# Side-chain substitutions in a minibinder for a phosphoribosyltransferase domain-containing protein

The target is a phosphoribosyltransferase domain-containing protein from the Terrabacteria group.

Target sequence: MSRIDPRIVADLKRENLLIDGHWSFLHGGHSAGLVDRDHLLSDPVAASHMAYALAKAFFVDHIETVATPSIWGAGLALLVGGFLDPKAKIAYATPSGLGPTLAAQIEDLVRGKRLLLVDNIIRSGETMTGFNELVEGLGGEVIGIATLWNLAEPEIAGHPVFGLLNTDYEVYRDGTCPMCLAGSTAEMAPY

Starting binder sequence: SEEEALAELDEYGQDNLKKLRDGEMSLEETIEFLKKAQQMAVSIGTKEAPNIFTKIVAEAGDIIKEKMGEDALDEYKEAIIALD

Structure prediction before any mutation:
Amino acid sequence: MSRIDPRIVADLKRENLLIDGHWSFLHGGHSAGLVDRDHLLSDPVAASHMAYALAKAFFVDHIETVATPSIWGAGLALLVGGFLDPKAKIAYATPSGLGPTLAAQIEDLVRGKRLLLVDNIIRSGETMTGFNELVEGLGGEVIGIATLWNLAEPEIAGHPVFGLLNTDYEVYRDGTCPMCLAGSTAEMAPY
Amino acid sequence: SEEEALAELDEYGQDNLKKLRDGEMSLEETIEFLKKAQQMAVSIGTKEAPNIFTKIVAEAGDIIKEKMGEDALDEYKEAIIALD
Repeated sequence: MSRIDPRIVADLKRENLLIDGHWSFLHGGHSAGLVDRDHLLSDPVAASHMAYALAKAFFVDHIETVATPSIWGAGLALLVGGFLDPKAKIAYATPSGLGPTLAAQIEDLVRGKRLLLVDNIIRSGETMTGFNELVEGLGGEVIGIATLWNLAEPEIAGHPVFGLLNTDYEVYRDGTCPMCLAGSTAEMAPY
Repeated sequence: SEEEALAELDEYGQDNLKKLRDGEMSLEETIEFLKKAQQMAVSIGTKEAPNIFTKIVAEAGDIIKEKMGEDALDEYKEAIIALD
């Protein structure tokens, strides 16, 4: 079970990439904090710092491929893979109505490989659950799951999730937001 | 020179990994060795230095698992996560 590293929180706040406030997410829920995912992942220095923090948790695990359920996670996956091993590969899936799919041409990057699964933010965990099923069905060995912010369970599909942020910033739903009850007006998050 | 510094890091790593394999280092001493190796890698500043460091970390993890068991490996992993 990972705990939040206060140095990561301090660094993100100093760079204005973790912003305290009253936030309303596009898919529902309110939080006292927002990860500015777009500016974080657009900044190679900040993204590399966070990717290194994720990679450290898996240095001993001999990861061969860093896999992600969509192209949107491929940048983080590439940075993490680069810190783990110069020979590590990355593989990203394509979203579909029936869950993520992997191009047949790159199934060999997964089959028989030790995998780290990465996504930028894990909300419900449903996408990652389907992706885990896909890669294990192809013969991949999932060692763990890593993300910038885990809003789901500490384990997904029997694999521990390593998040830099976890439930330390709770998402309030169904009229339970204490900031709303105190009369604060939420700002709209870009996700 | 940069090449000399990379060679020094690699030699420092291999010398300590040999001691660890030979049972001559405690877990605490291993963490201290890795902190110094990390400082050396940071001071070099090239992309090659972090890769040498990460290989040393992974090799030490294999030795710790084999020689000291899973509880020691878990403690080692937590120490690596805590590095700067």

All structures and binding changes here are computed predictions, not experimental observations.

## p.Asp62Glu + p.Lys77Arg + p.Ile81Val

Is binding gained or reduced with p.Asp62Glu + p.Lys77Arg + p.Ile81Val? Predicted binding is reduced, so the starting design remains the running best. The binder's Glu62 and Val81 keep their predecessors' partners. Its Arg77 retains the salt bridge to target Asp61, touches Met1 and hydrogen-bonds to the Ala57 backbone, but leaves Val60. These contacts single out no culprit.

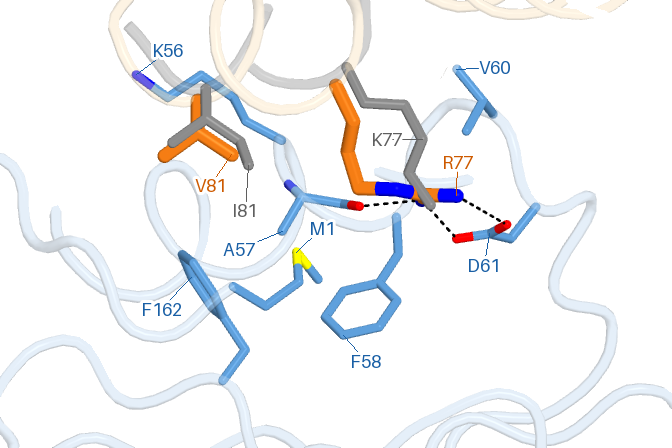
Binder p.Ile81Val and p.Lys77Arg, old side chains gray and new ones orange, with target Met1, Ala57, Val60, Asp61 and Phe162 in blue. Throughout, dashed lines are the polar contacts of just the one model drawn; some don't hold up in repeat predictions, and the text doesn't count them.

## p.Asp84Trp

Is p.Asp84Trp favourable or unfavourable for binding? Unfavourable, in the prediction. The binder's last residue trades a salt bridge with target Arg7 for contact with Ile8, Tyr52, Ala53 and Lys56, while binder Ile80 loses touch with that lysine. A polar partner may matter more here than added bulk.

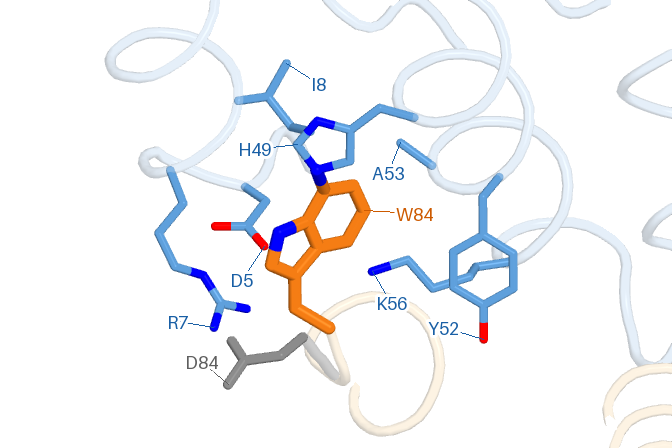
Binder p.Asp84Trp with target Arg7, Ile8, Tyr52, Ala53 and Lys56.

## p.Thr54Ala

Does p.Thr54Ala help or harm binding? It is predicted to help, and it joins the running best. On the binder's third helix, alanine rests against target Phe59 as threonine does. The gains come elsewhere: binder Gln38 hydrogen-bonds to target Tyr52, binder Pro50 meets target Phe83, and binder Asn51 bonds to the target's Gly82 backbone. The smaller side chain probably lets the helix settle closer.

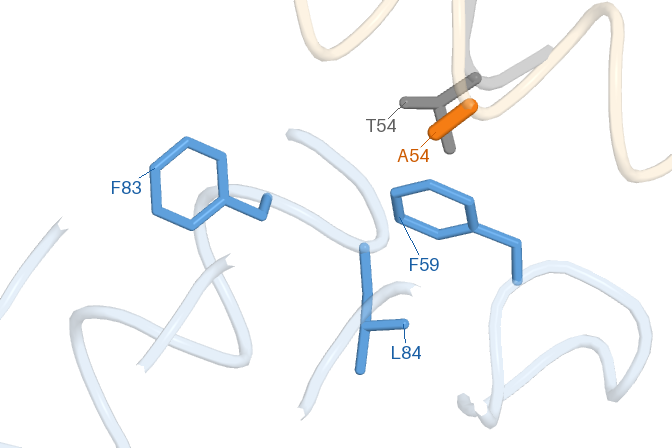
Binder p.Thr54Ala with target Phe59, Phe83 and Leu84.

## p.Phe53Glu + p.Ile80Tyr + p.Ala82Glu

Should p.Phe53Glu + p.Ile80Tyr + p.Ala82Glu be avoided? Yes, predicted binding drops sharply. Binder Glu53 hydrogen-bonds to target Tyr52 but puts a charge beside Phe59. Binder Tyr80 gains Phe59 and a backbone hydrogen bond to Lys56 on the target, while binder Ile81 loses its own. Binder Glu82 touches target Ser2 and gives up the backbone bond to Arg7. Burying a charge could be costly, but this step cannot apportion blame.

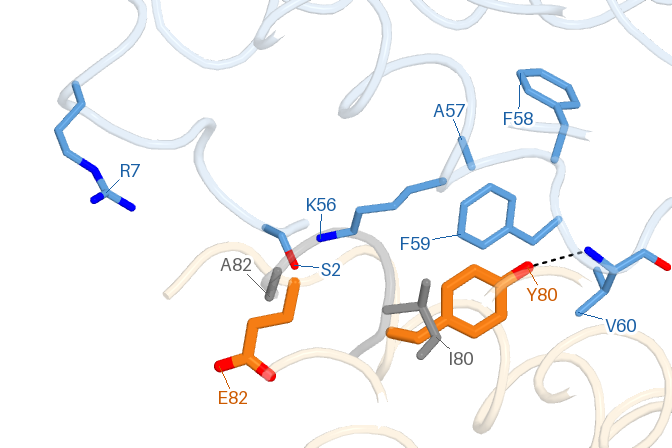
Binder p.Ile80Tyr and p.Ala82Glu with target Ser2, Arg7, Lys56 and Phe59.

## p.Ala54Met

Is p.Ala54Met expected to enhance or reduce affinity? It is expected to reduce it greatly. Methionine reaches beyond target Phe59 to Leu84 and Asp85, yet the contacts that binder Gln38, Pro50 and Asn51 gain with alanine all disappear. The long side chain seems to prop the surfaces apart.

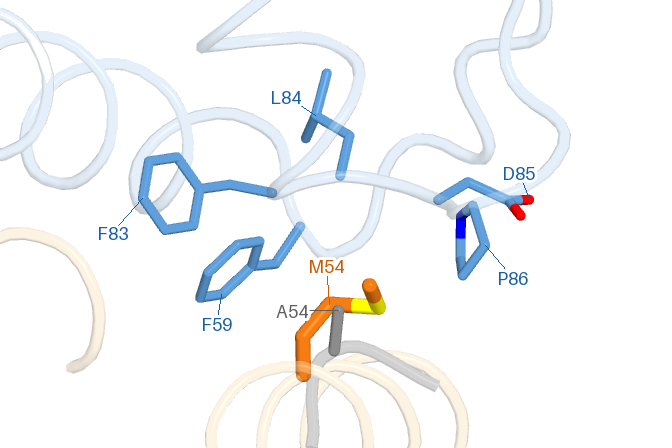
Binder p.Ala54Met with target Phe59, Leu84 and Asp85.

## p.Pro50Tyr

Does the p.Pro50Tyr variant bind worse than the running best? No, it is predicted to be about equivalent, and proline stays. Tyrosine keeps target Phe83 and adds Tyr52, and binder Lys47 reaches target Gly82. However, binder Asn51 loses a hydrogen bond to the target's Phe83 backbone, which may cancel the gains.

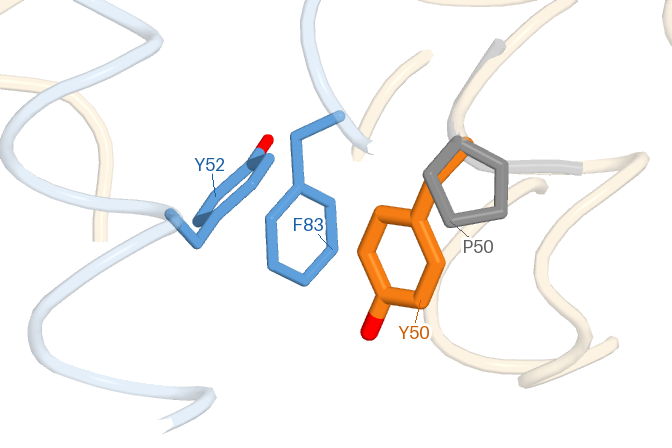
Binder p.Pro50Tyr with target Tyr52 and Phe83.

## p.Phe53Leu

Is binding gained or reduced with p.Phe53Leu? Reduced, as computed. The binder's phenylalanine lies against target Phe59, whereas leucine only grazes target Tyr52. Hydrophobicity alone appears insufficient without the ring's reach and flat face.

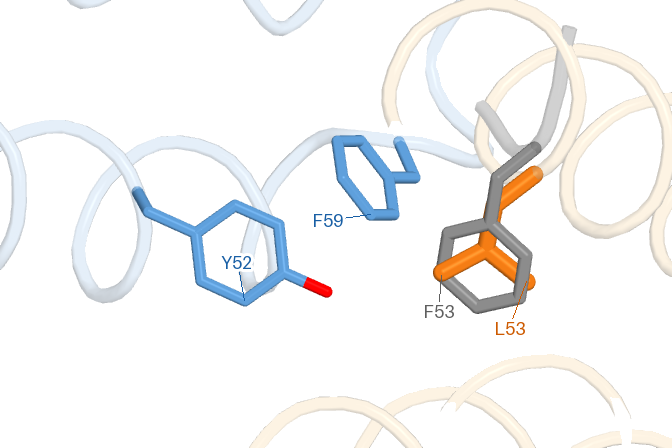
Binder p.Phe53Leu with target Tyr52 and Phe59.

## p.Asn51Tyr

Is p.Asn51Tyr favourable or unfavourable? It is predicted to be strongly unfavourable. Tyrosine keeps the hydrogen bond to the target's Gly82 backbone and the contact with Pro86, and adds Asp85, but loses the bond to the Phe83 backbone. A compact amide probably fits this stretch of backbone better than a bulky ring.

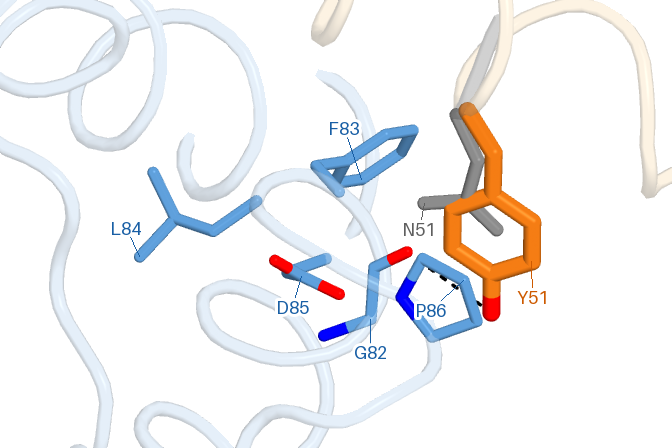
Binder p.Asn51Tyr with target Gly82, Phe83, Asp85 and Pro86.

## p.Glu11Arg + p.Gln38His + p.Pro50Phe

Does p.Glu11Arg + p.Gln38His + p.Pro50Phe help or harm? Neither, really: modelled binding is similar, and the set is not kept. Binder position 11, on the first helix, makes no lasting target contact either way. Binder His38 preserves the hydrogen bond to target Tyr52 with less packing, while binder Phe50 spans target Tyr52 and Phe83. Again, binder Asn51 loses its bond to the Phe83 backbone, perhaps offsetting the ring's contribution.

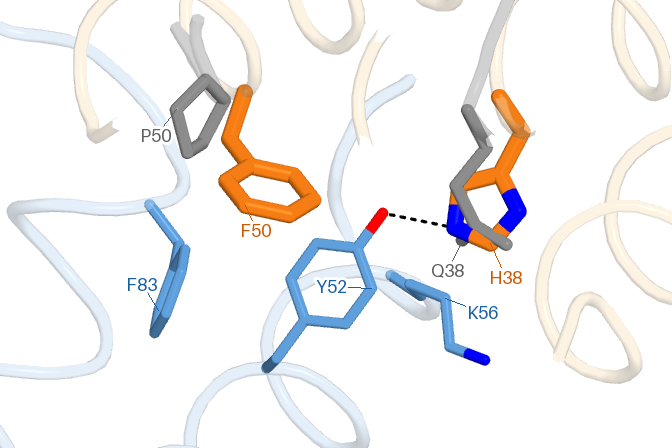
Binder p.Pro50Phe and p.Gln38His with target Tyr52, Lys56 and Phe83.

## p.Gln38His + p.Lys77Arg + p.Asp84Asn

Should p.Gln38His + p.Lys77Arg + p.Asp84Asn be avoided? No, it boosts predicted binding, and all three enter the running best. Binder His38 still hydrogen-bonds to target Tyr52. Binder Arg77, with its broad guanidinium group, engages both target Asp61 and the Ala57 backbone, while binder Leu73 picks up target Val60. Binder Asn84 swaps the salt bridge with target Arg7 for a hydrogen bond and close contact. No substitution earns the credit alone, especially as His38 and Arg77 also appear in discarded sets.

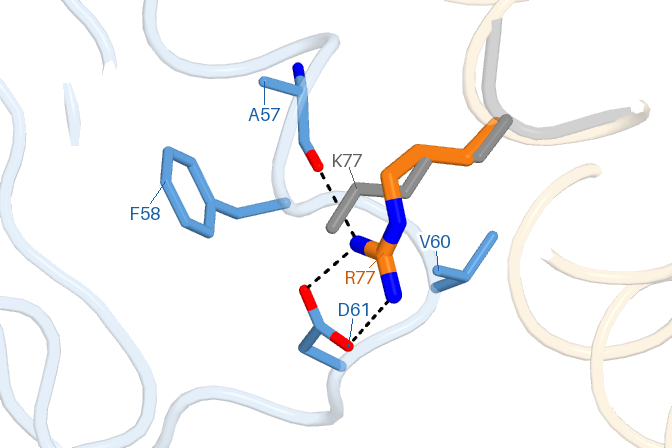
Binder p.Lys77Arg with target Ala57, Val60 and Asp61.

## p.Ala54Thr

Is p.Ala54Thr expected to enhance or reduce affinity? This reversion is expected to reduce it. Threonine still touches target Phe59, which gains binder Ile80 as a neighbour but loses binder Phe53. Binder Pro50 leaves target Phe83, and binder Asn51 loses its bond to target Gly82. Even a modest branch seems too much here.

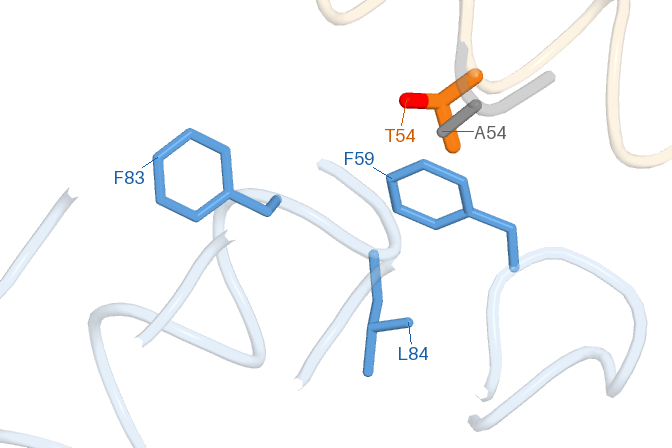
Binder p.Ala54Thr with target Phe59, Phe83 and Leu84.

## p.Pro50Tyr alongside His38, Arg77 and Asn84

Does the p.Pro50Tyr variant bind worse than the present running best? No, it is predicted to bind better, and it is carried forward. Tyrosine again spans target Tyr52 and Phe83, and binder Lys47 meets target Gly82. Binder Asn84 shifts its packing from target Arg7 to Asp5, and binder Ala82 loses its backbone bond to that arginine. This time the substitution costs binder Asn51 no hydrogen bond, which may explain the different outcome.

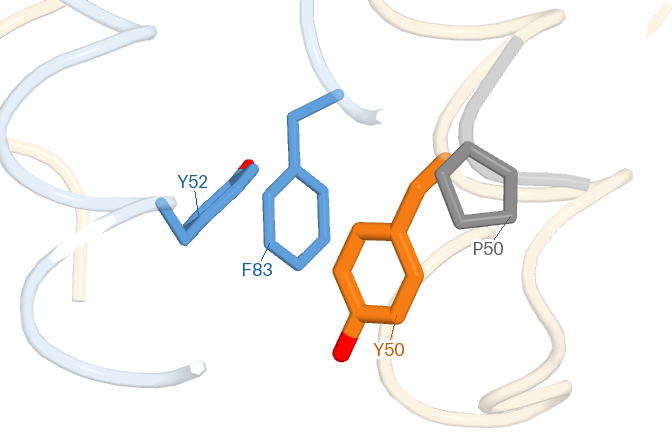
Binder p.Pro50Tyr with target Tyr52 and Phe83.

## p.Gly61Ser

Is binding gained or reduced with p.Gly61Ser? Reduced, the prediction says. Glycine on the binder's third helix only brushes target Val60. Serine sits against it, but binder Leu73, on the fourth helix, loses that same valine. The added side chain may crowd out a better hydrophobic partner.

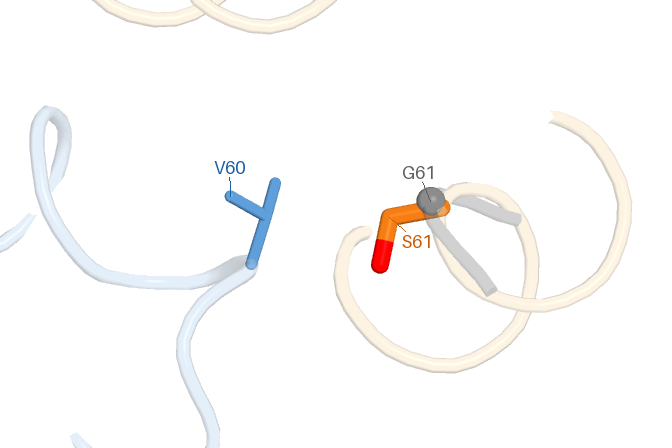
Binder p.Gly61Ser with target Val60.

## p.Tyr50Trp + p.Asn51His + p.Ala58Leu

Is p.Tyr50Trp + p.Asn51His + p.Ala58Leu favourable or unfavourable? Very unfavourable, as modelled. Binder Trp50 keeps target Tyr52 but loses Phe83, binder His51 retains asparagine's partners, and binder Leu58 presses against target Val60 and His62. Meanwhile the binder's Lys47, Ala54 and Asn84 lose the target's Gly82, Phe59 and Asp5, respectively. The combined bulk may unseat the helix, though no substitution is isolated.

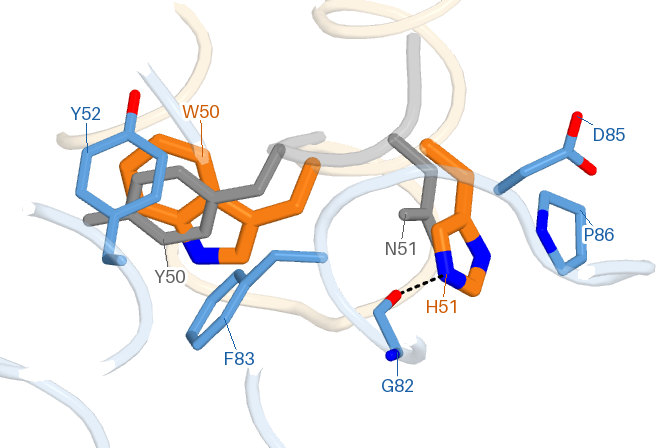
Binder p.Asn51His and p.Tyr50Trp with target Tyr52, Gly82, Phe83 and Pro86.

## p.Ala54Glu

Does p.Ala54Glu help or harm? It harms predicted binding. Glutamate keeps target Phe59 and adds Leu84, but binder Asn51 loses its hydrogen bond to target Gly82. Charge may be unwelcome among these nonpolar residues, yet threonine and methionine break the same bond, so size is the likelier common cause.

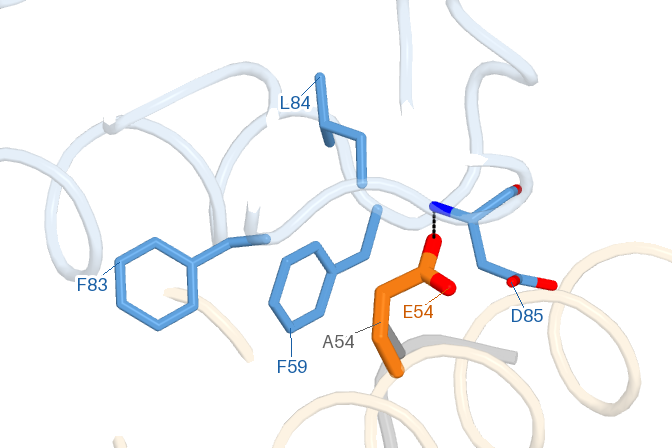
Binder p.Ala54Glu with target Phe59, Phe83 and Leu84.

## p.Arg77Tyr

Should p.Arg77Tyr be avoided? Yes, computed binding falls steeply. Tyrosine leans on target Ala57 but forfeits the hydrogen bond to its backbone and the salt bridge to Asp61. Binder Leu73 also loses target Val60. Binder Ala82 and Asn84 regain contacts with target Arg7 as Asn84 leaves target Asp5, but this apparently cannot compensate.

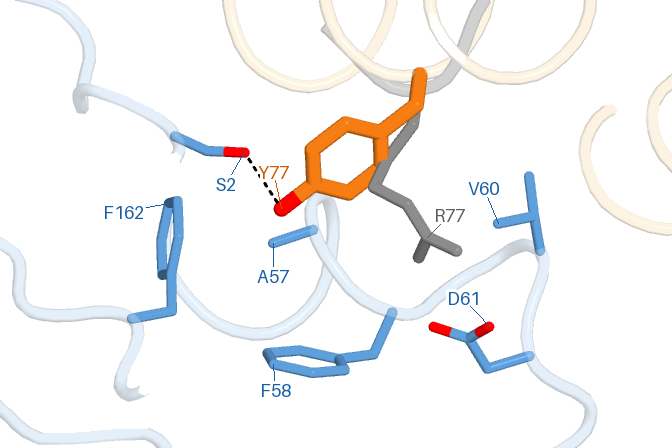
Binder p.Arg77Tyr with target Ala57, Val60 and Asp61.

## What this target wants from a binder

The overall best design carries p.Gln38His + p.Pro50Tyr + p.Thr54Ala + p.Lys77Arg + p.Asp84Asn. It is predicted to bind far better than the start, with a confidently modelled interface.

Final binder sequence: SEEEALAELDEYGQDNLKKLRDGEMSLEETIEFLKKAHQMAVSIGTKEAYNIFAKIVAEAGDIIKEKMGEDALDEYREAIIALN

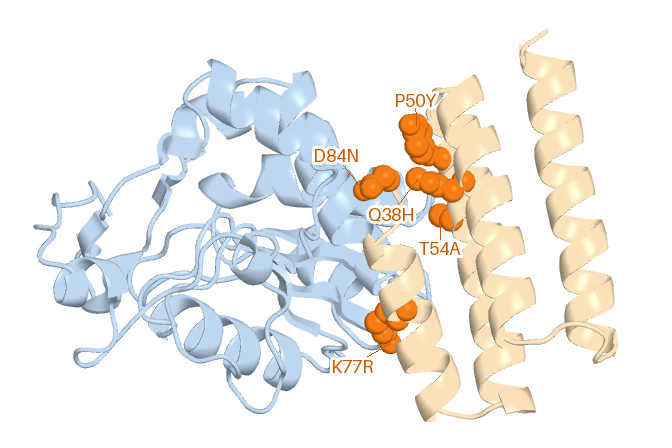
The whole final complex, with the target pale blue, the binder pale orange and side chains that differ from the start as orange spheres.

The predictions favour a close hydrophobic fit around target Phe59, supplied by the binder's aromatic Phe53, small Ala54 and Val57. Nearby, they favour a compact amide at binder position 51 for the target's Gly82 backbone. Binder Tyr50 covers target Tyr52 and Phe83, though its benefit depends on the surrounding sequence, and binder His38 offers Tyr52 a hydrogen bond.

On the fourth helix, they favour a positive charge at binder position 77 facing target Asp61. The binder's Leu73 and Tyr76 cover target Val60, its Ile80 and Ile81 lie along target Lys56 and Ala57, and a small polar residue suits its terminus.

The predictions argue against anything larger than alanine at binder position 54, serine at 61, removal of the ring at 53, and large aromatics at 51, 77 or 84. A side chain that touches more of the target often costs its neighbours their contacts, so each substitution is best judged across the whole interface.